User: This site poses a mixed chemical problem. One side is an exposed strand edge with greasy residues (I4, I12, I14) and unpaired backbone. The other is a helix face where L70, L71, A74 and F78 sit among polar T73, E76 and N77. A binder has to satisfy the backbone, cover the grease and still suit the charges. The target is a bacterial DUF4160 domain-containing protein, and the binder is a nanobody.

Target sequence: MPAITRFRGLNIGIYTADHRPAHVHVEGAGLLIVFYLNCWTGPVAIRESYGANSKTEKQVANFLNENLQLLCTAWENFHGDPT
Starting nanobody: EVQLLESGGGLVQAGDSLRLSCAASGRTSSIKSVGWFRQAPGKEREFVAAIPWSGDRTYYADSVKGRFTISRDNAKNTVYLQMNSLKPEDTAIYYCAAASASYNYDPGYIPINIYWGQGTQVTVSS

Co-folded model of the target and the binder:
């Protein structure tokens, strides 16, 4: 039934000690990318990127943008106002 | 892990109302947010509305604000989209999607997974 559950074996996560503006940490496969979500309209923007080429960065950004409002709402659940 | 099933779509006339349901099953305790998205023929999928699994702050796309209401019934693990004053441009496949948290033993880092339903067709004729 579900079409998409995870992106390419990478973890997309929220740290419990984080603070605004809303961001997510993409980790795995020797890379780490931190994206500002730019809630609620996006687009996401890279804060930091290690170990990833630009193709991977774009692919992850596209996935995050497709799910932006869900991620922003989830972040708000943990940390409050995402802006 | 989380399965989503949309229902309630159909063919209606402009001005009518329709209520969509999104029933969640599986590891529903991990769900943090649910949203509705839609995709019209030849267009990119677009955001419609989102609701946290706890708390009541909702968010709507400008194109549906004032006409659509998202709500949830946690006892039934179900999220609803009440669509009023429907217009032909609301014609689309409507998808529900959920963001879930994977609580693991890695302190302080919470992976988020996204699950999508298969969609339900809404057609609004003029």
């Amino acid at each position: 039934m579900p079409a998409i559950t995870r992106f390419r074996g990478l973890n997309i996560g929220i740290y419990t000690a984080d603070h605004r503006p809303a961001h997510v940490h993409v980790e795995g496969a020797g890379l780490l990318i931190v994206f500002y979500l730019n809630c609620w309209t996006g687009p996401v923007a890279i804060r930091e990127s290690y170990g990833a080429n630009s193709k991977t960065e774009k692919q992850v950004a596209n996935f995050l943008n497709e799910n932006l409002q869900l991620l922003c709402t989830a972040w708000e659940n943990f940390h409050g106002d995402p802006t | 892990e989380v399965q989503l099933l949309e229902s309630g779509g159909g063919l209606v006339q402009a001005g009518d109302s329709l209520r969509l349901s999104c029933a969640a099953s599986g590891r529903t305790s991990s769900i943090k947010s649910v949203g509705w998205f839609r995709q019209a023929p030849g267009k990119e999928r677009e955001f419609v509305a989102a609701i946290p699994w706890s708390g009541d702050r909702t968010y709507y796309a400008d194109s549906v604000k004032g006409r659509f209401t998202i709500s949830r019934d946690n006892a039934k693990n179900t999220v609803y989209l009440q669509m009023n004053s429907l217009k032909p441009e609301d014609t689309a496949i409507y998808y529900c999607a959920a963001a879930s948290a994977s609580y693991n033993y890695d302190p302080g880092y919470i992976p988020i997974n996204i699950y999508w339903g298969q969609g339900t067709q809404v057609t609004v004729s003029s």

How does the nanobody approach the site at the outset?

Reply: Mostly through CDR3, which lies along the strand edge. The backbones of I110, I112 and I114 hydrogen-bond to those of the target's I14, I12 and T5, while the side chain of Y109 reaches the backbone of N11, G13 and H25. CDR1 and CDR2 cover the helix. Numbering is sequential along each chain. Everything here, shapes and effects alike, is what a structure prediction model expects, and real binding may differ.

User: The first round makes two edits, R57A in CDR2 and Y103D in CDR3. R57 forms a salt bridge with the target's E76; Y103 has no steady partner. What happens?

Reply: Predicted affinity is about the same, so the template stays as it was. A57 only grazes E76, and D103 still finds no steady partner. The ion pair may add little overall, though with two edits together a small loss could be masked by a small gain.

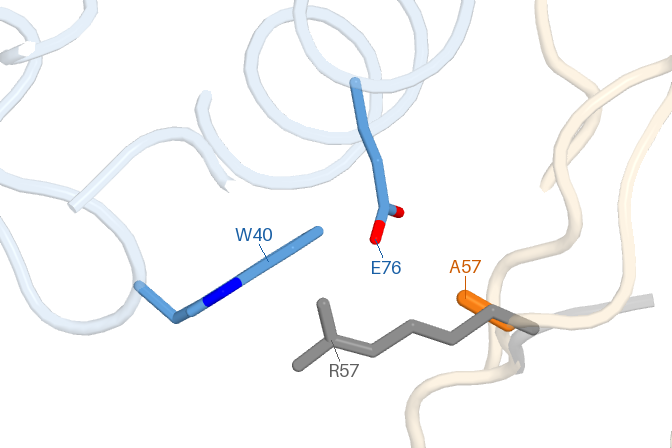
R57A in close-up, with the old side chain gray, the new one orange, and the target's W40 and E76 blue. Dashes in these pictures mark polar contacts in a single prediction; the text counts only contacts that most of the models share.

User: Next come V34Q in CDR1, P52L in CDR2 and I114W in CDR3. V34 lightly meets L70, P52 rests on T73, and I114 pairs with the backbone of T5 while its side chain sits against F63, N67 and L70. Does the template change?

Reply: No. The trio is predicted to impair binding severely, and the model no longer settles on a pose it trusts. That leaves no new contacts to interpret. Tryptophan is much larger than isoleucine and may not fit beside F63 and L70, but the round cannot say which edit does the damage.

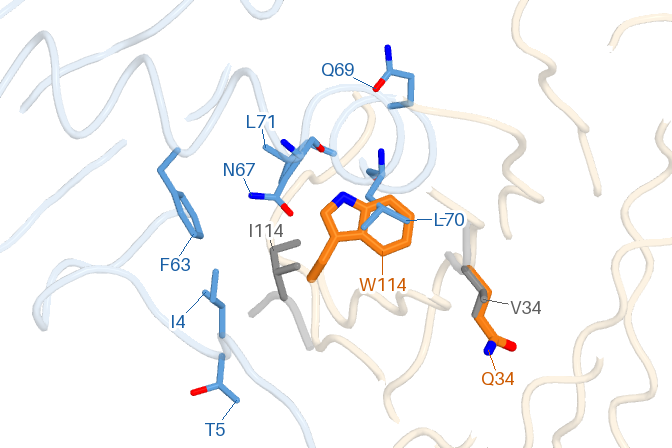
I114W and V34Q laid onto the earlier design's pose, near the target's I4, T5, F63, N67, Q69, L70 and L71.

User: Now K32G in CDR1 and I110V in CDR3. K32 lies against A74 and F78. I110 pairs with the backbone of I14 and covers T16 and F78. Both edits remove bulk. Is that a cost?

Reply: Not by this prediction: the pair is predicted to improve binding, and both edits enter the template. V110 keeps its backbone pairing with I14, G32 makes only light contact with the helix, and S33 now rests on A74. Taking a charged lysine away from nonpolar A74 and F78 may help, but the two edits are not separated.

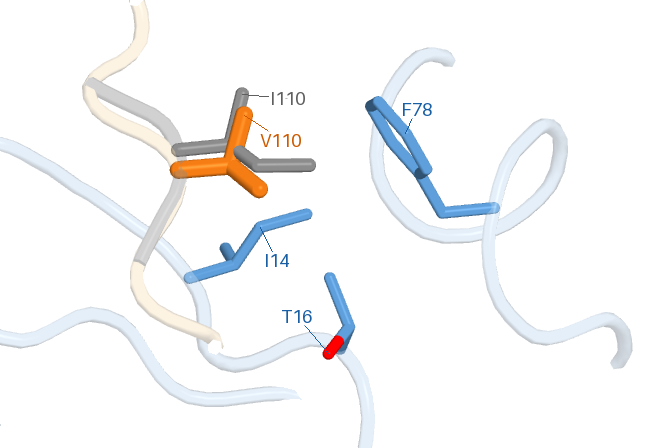
I110V in close-up, with the target's I14, T16 and F78.

User: On that template, the next round tries P111V and I112E, both in CDR3. P111 skims N11, I12 and G13. I112 pairs with the backbone of I12 and sits against I14 and F78. What does the model expect?

Reply: Much weaker binding, so the template is kept. E112 still touches I14 but loses the backbone pairing with I12, and neighbouring Y109 loses its hydrogen bonds to the backbone of G13 and H25. A negative charge suits this greasy patch poorly, which probably matters, although P111V came along with it.

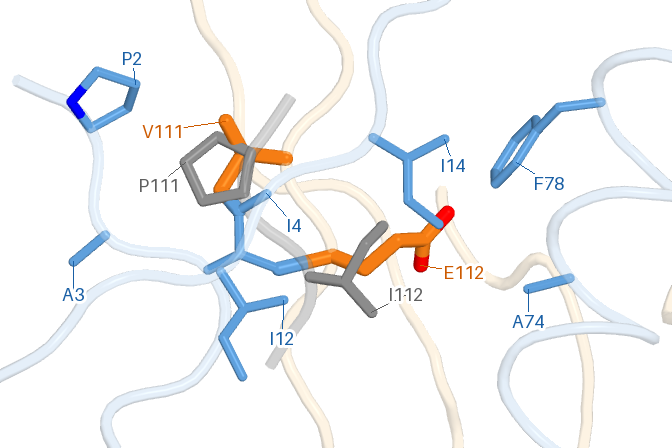
I112E and P111V in close-up, with the target's P2, A3, I4, I12, I14, A74 and F78.

User: The following edits are P52V in CDR2 and A101L in CDR3. P52 touches T73, and A101 touches F78. Does more hydrophobic surface here pay?

Reply: It seems to. The pair is predicted to strengthen binding and is carried forward. V52 reaches T73, E76 and N77, and L101 covers N77 as well as F78. S54 gives up a hydrogen bond to N77, so the gain is not free. Greater nonpolar coverage of the helix is the likely reason, shared between the two edits.

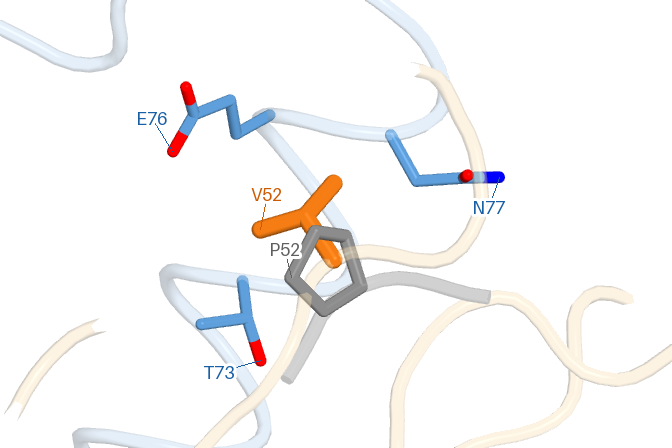
P52V in close-up, with the target's T73, E76 and N77.

User: Then a single edit, Y109N in CDR3. Y109 hydrogen-bonds to the backbone of N11, G13 and H25, and its ring lies against N11, G13, Y15 and E27. Can a smaller polar residue stand in?

Reply: Predicted affinity is far lower, and the template stays. N109 does find hydrogen bonds, to E27 and to the backbone of I14, yet it touches only G13 and Y15 by packing. Because this edit is alone, the loss belongs to it. The likely reason is the missing aromatic ring, whose surface asparagine cannot replace.

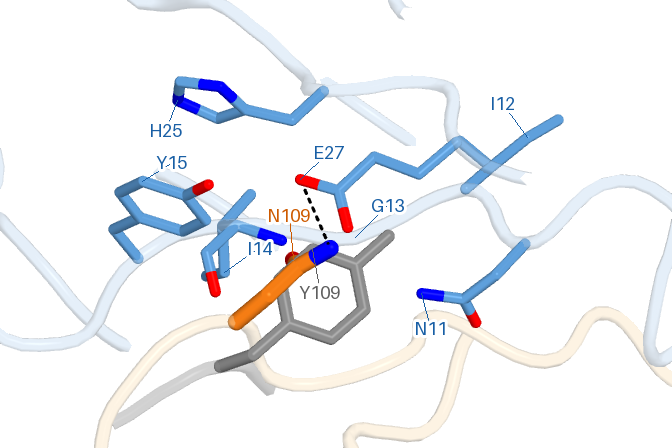
Y109N in close-up, with the target's N11, I12, G13, I14, Y15, H25 and E27.

User: Another round pairs G32S in CDR1 with I112R in CDR3. G32 only brushes N77. I112 now covers G13, L71 and A74 while pairing with the backbone of I12. How does a positive charge fare at 112?

Reply: The pair is predicted to impair binding badly, with no pose the model stands behind, so neither edit is kept. Arginine is long and charged where isoleucine met nonpolar L71 and A74, which is the more plausible source of trouble. G32S is not tested separately, however.

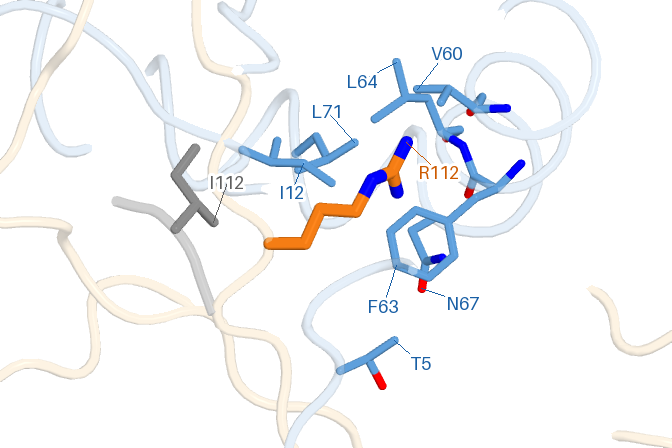
I112R laid onto the earlier design's pose, near the target's T5, I12, V60, F63, L64, N67 and L71.

User: Three CDR3 edits follow: G108S, Y109W and I112V. G108 pairs with the backbone of T16, while Y109 and I112 keep the roles already described. Does tryptophan serve where asparagine was tried?

Reply: Predicted binding is much weaker, and the template holds. S108 and V112 keep their backbone pairings. W109 covers I12, G13, Y15, H25 and E27, but every side-chain hydrogen bond that Y109 made to the target's backbone is gone. That suggests the tyrosine hydroxyl matters as well as the ring, with the caveat that V112 also loses contact with L71 and A74.

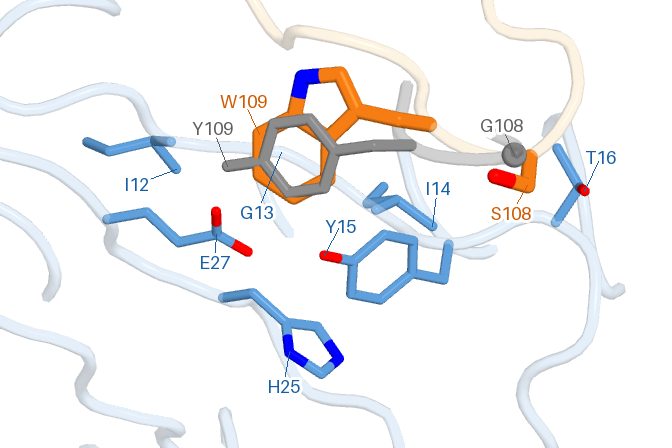
Y109W and G108S in close-up, with the target's I12, G13, I14, Y15, T16, H25 and E27.

User: Next, S33Y in CDR1 joins V110I in CDR3, which restores the starting residue at 110. S33 hydrogen-bonds to T73 and rests on it; V110 pairs with I14 and touches F78. What is the outcome?

Reply: A large predicted loss, and the template is unchanged. I110 keeps its pairing and regains T16. Y33 still touches T73 but without the hydrogen bond, and V52 loses its contacts with T73 and N77. A bulky tyrosine may crowd this part of the helix, though the round does not isolate it.

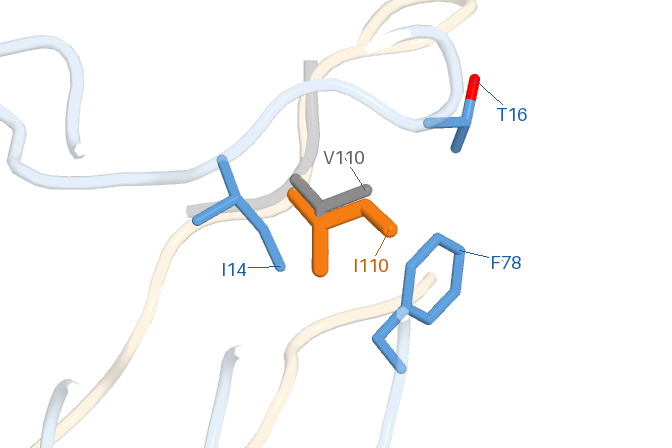
V110I in close-up, with the target's I14, T16 and F78.

User: Now Y59W in CDR2, with A99R and P111D in CDR3. Y59 sits against W40, T73 and E76 and hydrogen-bonds to E76. A99 skims L70 and A74, and P111 skims I12 and G13. Does this set hold together?

Reply: It does not: binding is predicted to be far weaker, no reliable pose emerges, and the template remains. Two of the edits bring charge close to nonpolar L70, A74 and I12, a reasonable suspicion. Without a trusted pose, the contacts cannot assign the blame.

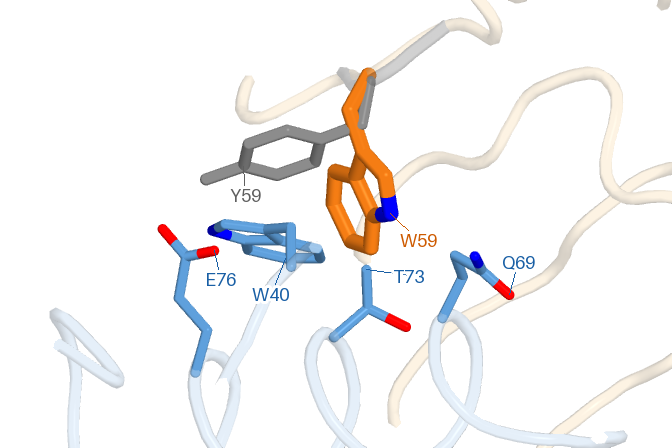
Y59W laid onto the earlier design's pose, near the target's W40, Q69, T73 and E76.

User: L101H comes alone. L101, in CDR3, covers N77 and F78. Is an aromatic but more polar side chain as good?

Reply: Predicted affinity is lower, a plain drop rather than a collapse, and L101 stays. H101 keeps F78 but loses N77, and Y109 loses its hydrogen bond to the backbone of N11. Histidine is more polar than leucine, so it probably gains less from lying against F78.

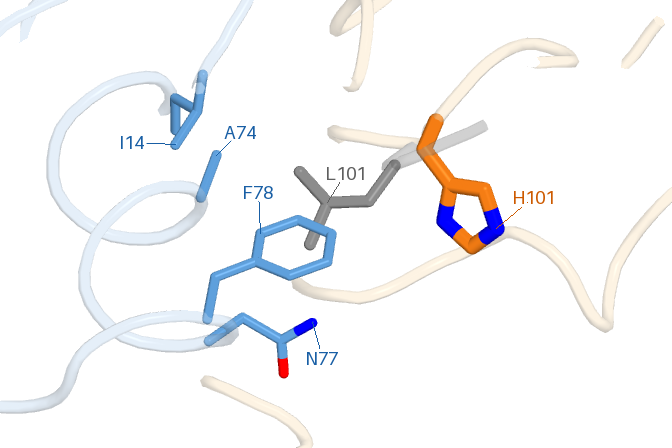
L101H in close-up, with the target's I14, A74, N77 and F78.

User: Then two modest trims in CDR3, I112V and I114V. I112 covers G13, L71 and A74; I114 sits against N67 and pairs with the backbone of T5. Each edit removes one carbon. Does so little matter?

Reply: Together they are predicted to weaken binding greatly, so both isoleucines stay. V112 keeps its pairing with I12 but loses G13 and A74. V114 pairs with I4 instead of T5, and F37 comes away from L70. Smaller side chains probably fill this nonpolar region less well, but the share of each is unknown.

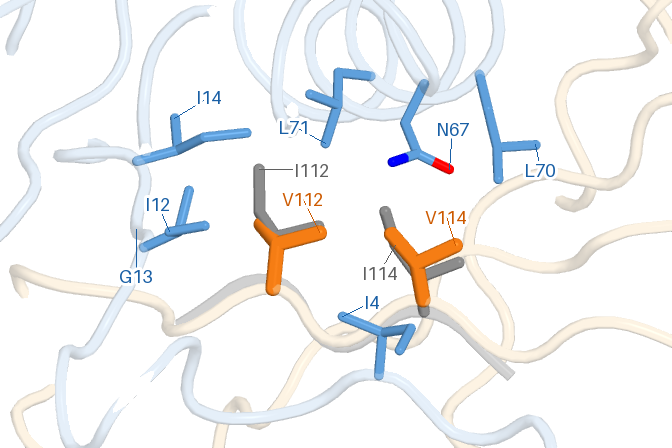
I112V and I114V in close-up, with the target's I4, I12, G13, I14, N67, L70 and L71.

User: G55S is another single edit. G55, in CDR2, has no steady contact with the target. Can a change there register at all?

Reply: It can. The edit is predicted to improve binding, and S55 joins the template. The new serine only brushes E76, but its neighbour S54 gains hydrogen bonds to N77, including one to its backbone. The benefit may therefore be indirect, since S55 itself touches so little.

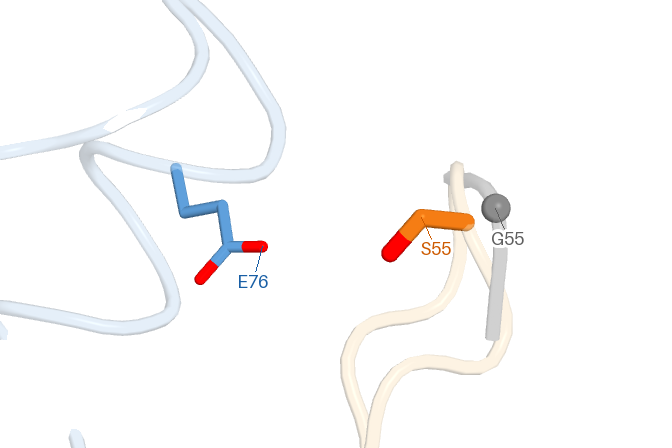
G55S in close-up, with the target's E76.

User: Three CDR3 edits come next: Y103W, P107L and G108R. Y103 now rests on T16, P107 grazes Y15, and G108 pairs with the backbone of T16. Is that stretch sensitive?

Reply: Apparently not very: predicted affinity is essentially unchanged, so the template stays. W103 touches F78 as well as T16, L107 only skims T16, and R108 keeps the backbone pairing. That pairing does not depend on a particular side chain, which may explain the tolerance.

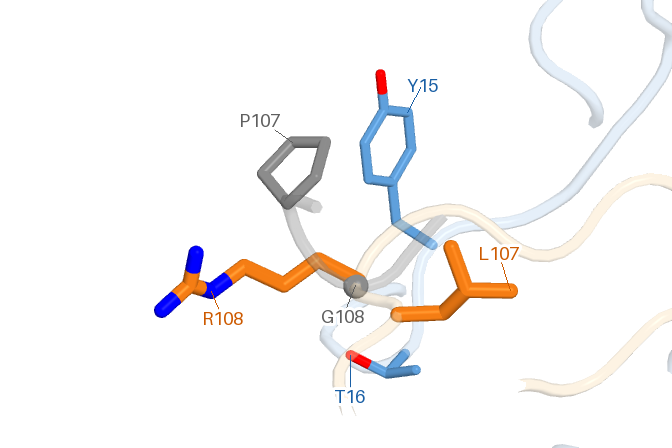
G108R and P107L in close-up, with the target's Y15 and T16.

User: The next set is S33Y in CDR1, with P107L and V110L in CDR3. S33 hydrogen-bonds to T73, P107 skims Y15, and V110 pairs with I14 while covering I14 and F78. How does it fare?

Reply: Binding is predicted to be much weaker, and nothing is adopted. L110 retains the pairing and touches T16 and F78. Y33 reaches L70 and T73 but again lacks the hydrogen bond to T73. Since P107L was part of a neutral set before, suspicion falls on the bulkier residues at 33 and 110, without proof.

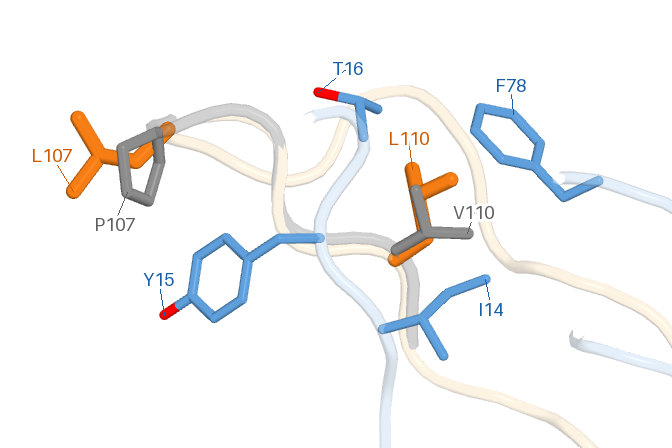
V110L and P107L in close-up, with the target's I14, Y15, T16 and F78.

User: Now Y59I in CDR2, with P107T and N113D in CDR3. Y59 touches W40, T73 and E76 and hydrogen-bonds to E76. P107 skims Y15, and N113 lightly meets R6. Does the exchange favour the binder?

Reply: Yes, the trio is predicted to strengthen binding, and all three edits are carried forward. I59 keeps only W40, and T107 still just skims Y15. D113 forms a salt bridge with R6 and touches I4. Opposite charges meeting at R6 is the likeliest gain, although the edits are not separated.

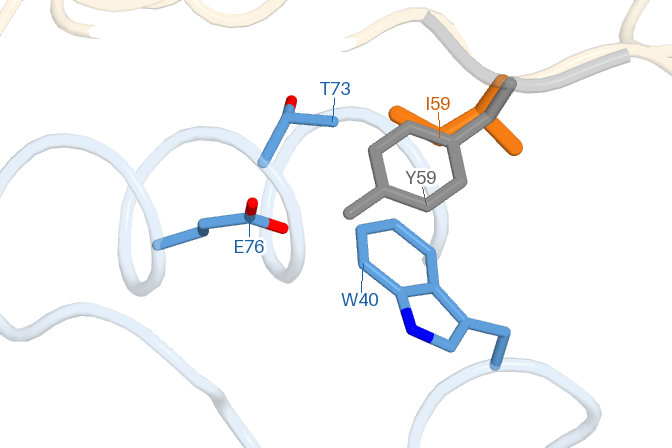
Y59I in close-up, with the target's W40, T73 and E76.

User: And V110D with Y115R, both in CDR3? V110 pairs with the backbone of I14 and covers I14 and F78; Y115 lies against I4.

Reply: The pair is predicted to impair binding, plainly though not drastically, and the template stands. D110 keeps the backbone pairing but no longer covers I14 or F78, while R115 still touches I4. A charged side chain is a poor match for those nonpolar neighbours, which makes V110D the likelier cause.

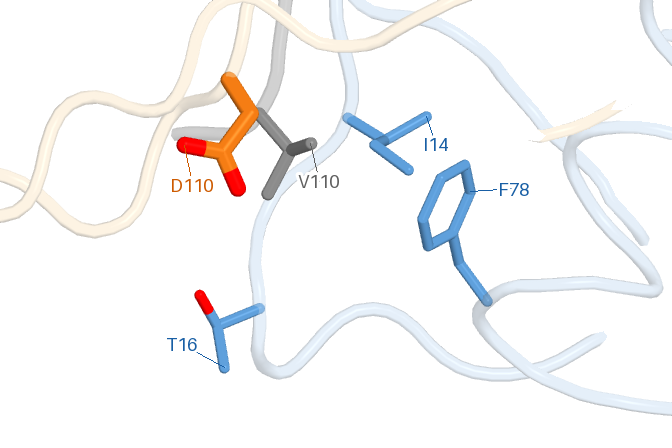
V110D in close-up, with the target's I14, T16 and F78.

User: Where does that leave the design, and what does this target want from a binder?

Reply: The best design is the template with Y59I, P107T and N113D added to the earlier gains. Its predicted affinity is far higher than the starting nanobody's, and its modelled interface is confident.

Final nanobody: EVQLLESGGGLVQAGDSLRLSCAASGRTSSIGSVGWFRQAPGKEREFVAAIVWSSDRTIYADSVKGRFTISRDNAKNTVYLQMNSLKPEDTAIYYCAAASLSYNYDTGYVPIDIYWGQGTQVTVSS

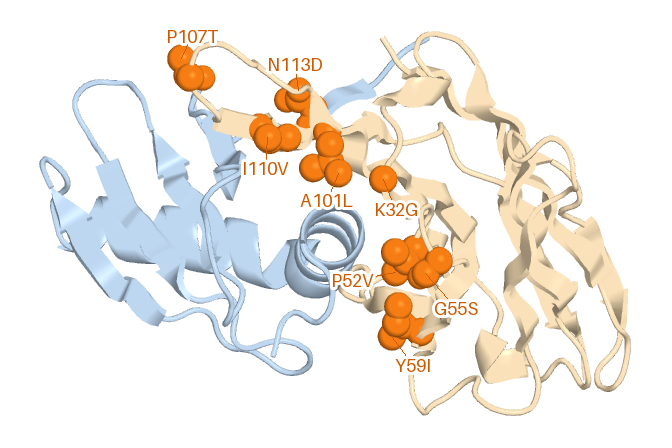
The whole final complex, with the target pale blue, the binder pale orange, and side chains that differ from the start shown as orange spheres.

The predictions favor a CDR3 that pairs with the target's strand edge and fills the grease beside it. At 112 and 114 they favor isoleucine: every set that replaced either one fell far behind, though always in company. At 110, valine serves well; leucine and aspartate appear only in weaker sets, and isoleucine's record is mixed. Position 109 wants tyrosine, for both ring and hydroxyl. Asparagine alone costs a great deal, and tryptophan fails in a mixed set.

Against the helix, leucine at 101 is favored over histidine, and valine at 52 suits T73, E76 and N77. Serine at 55 helps on its own. Small residues look best at 32 and 33, since both sets with Y33 do badly. Aspartate at 113 is a sensible partner for R6, and isoleucine is acceptable at 59, but those two arrived together.

Positions 57, 103, 107 and 108 look more forgiving, though they too were tested only in groups. What to avoid is charge facing I12, I14, L71 or A74, and extra bulk where the fit is already close.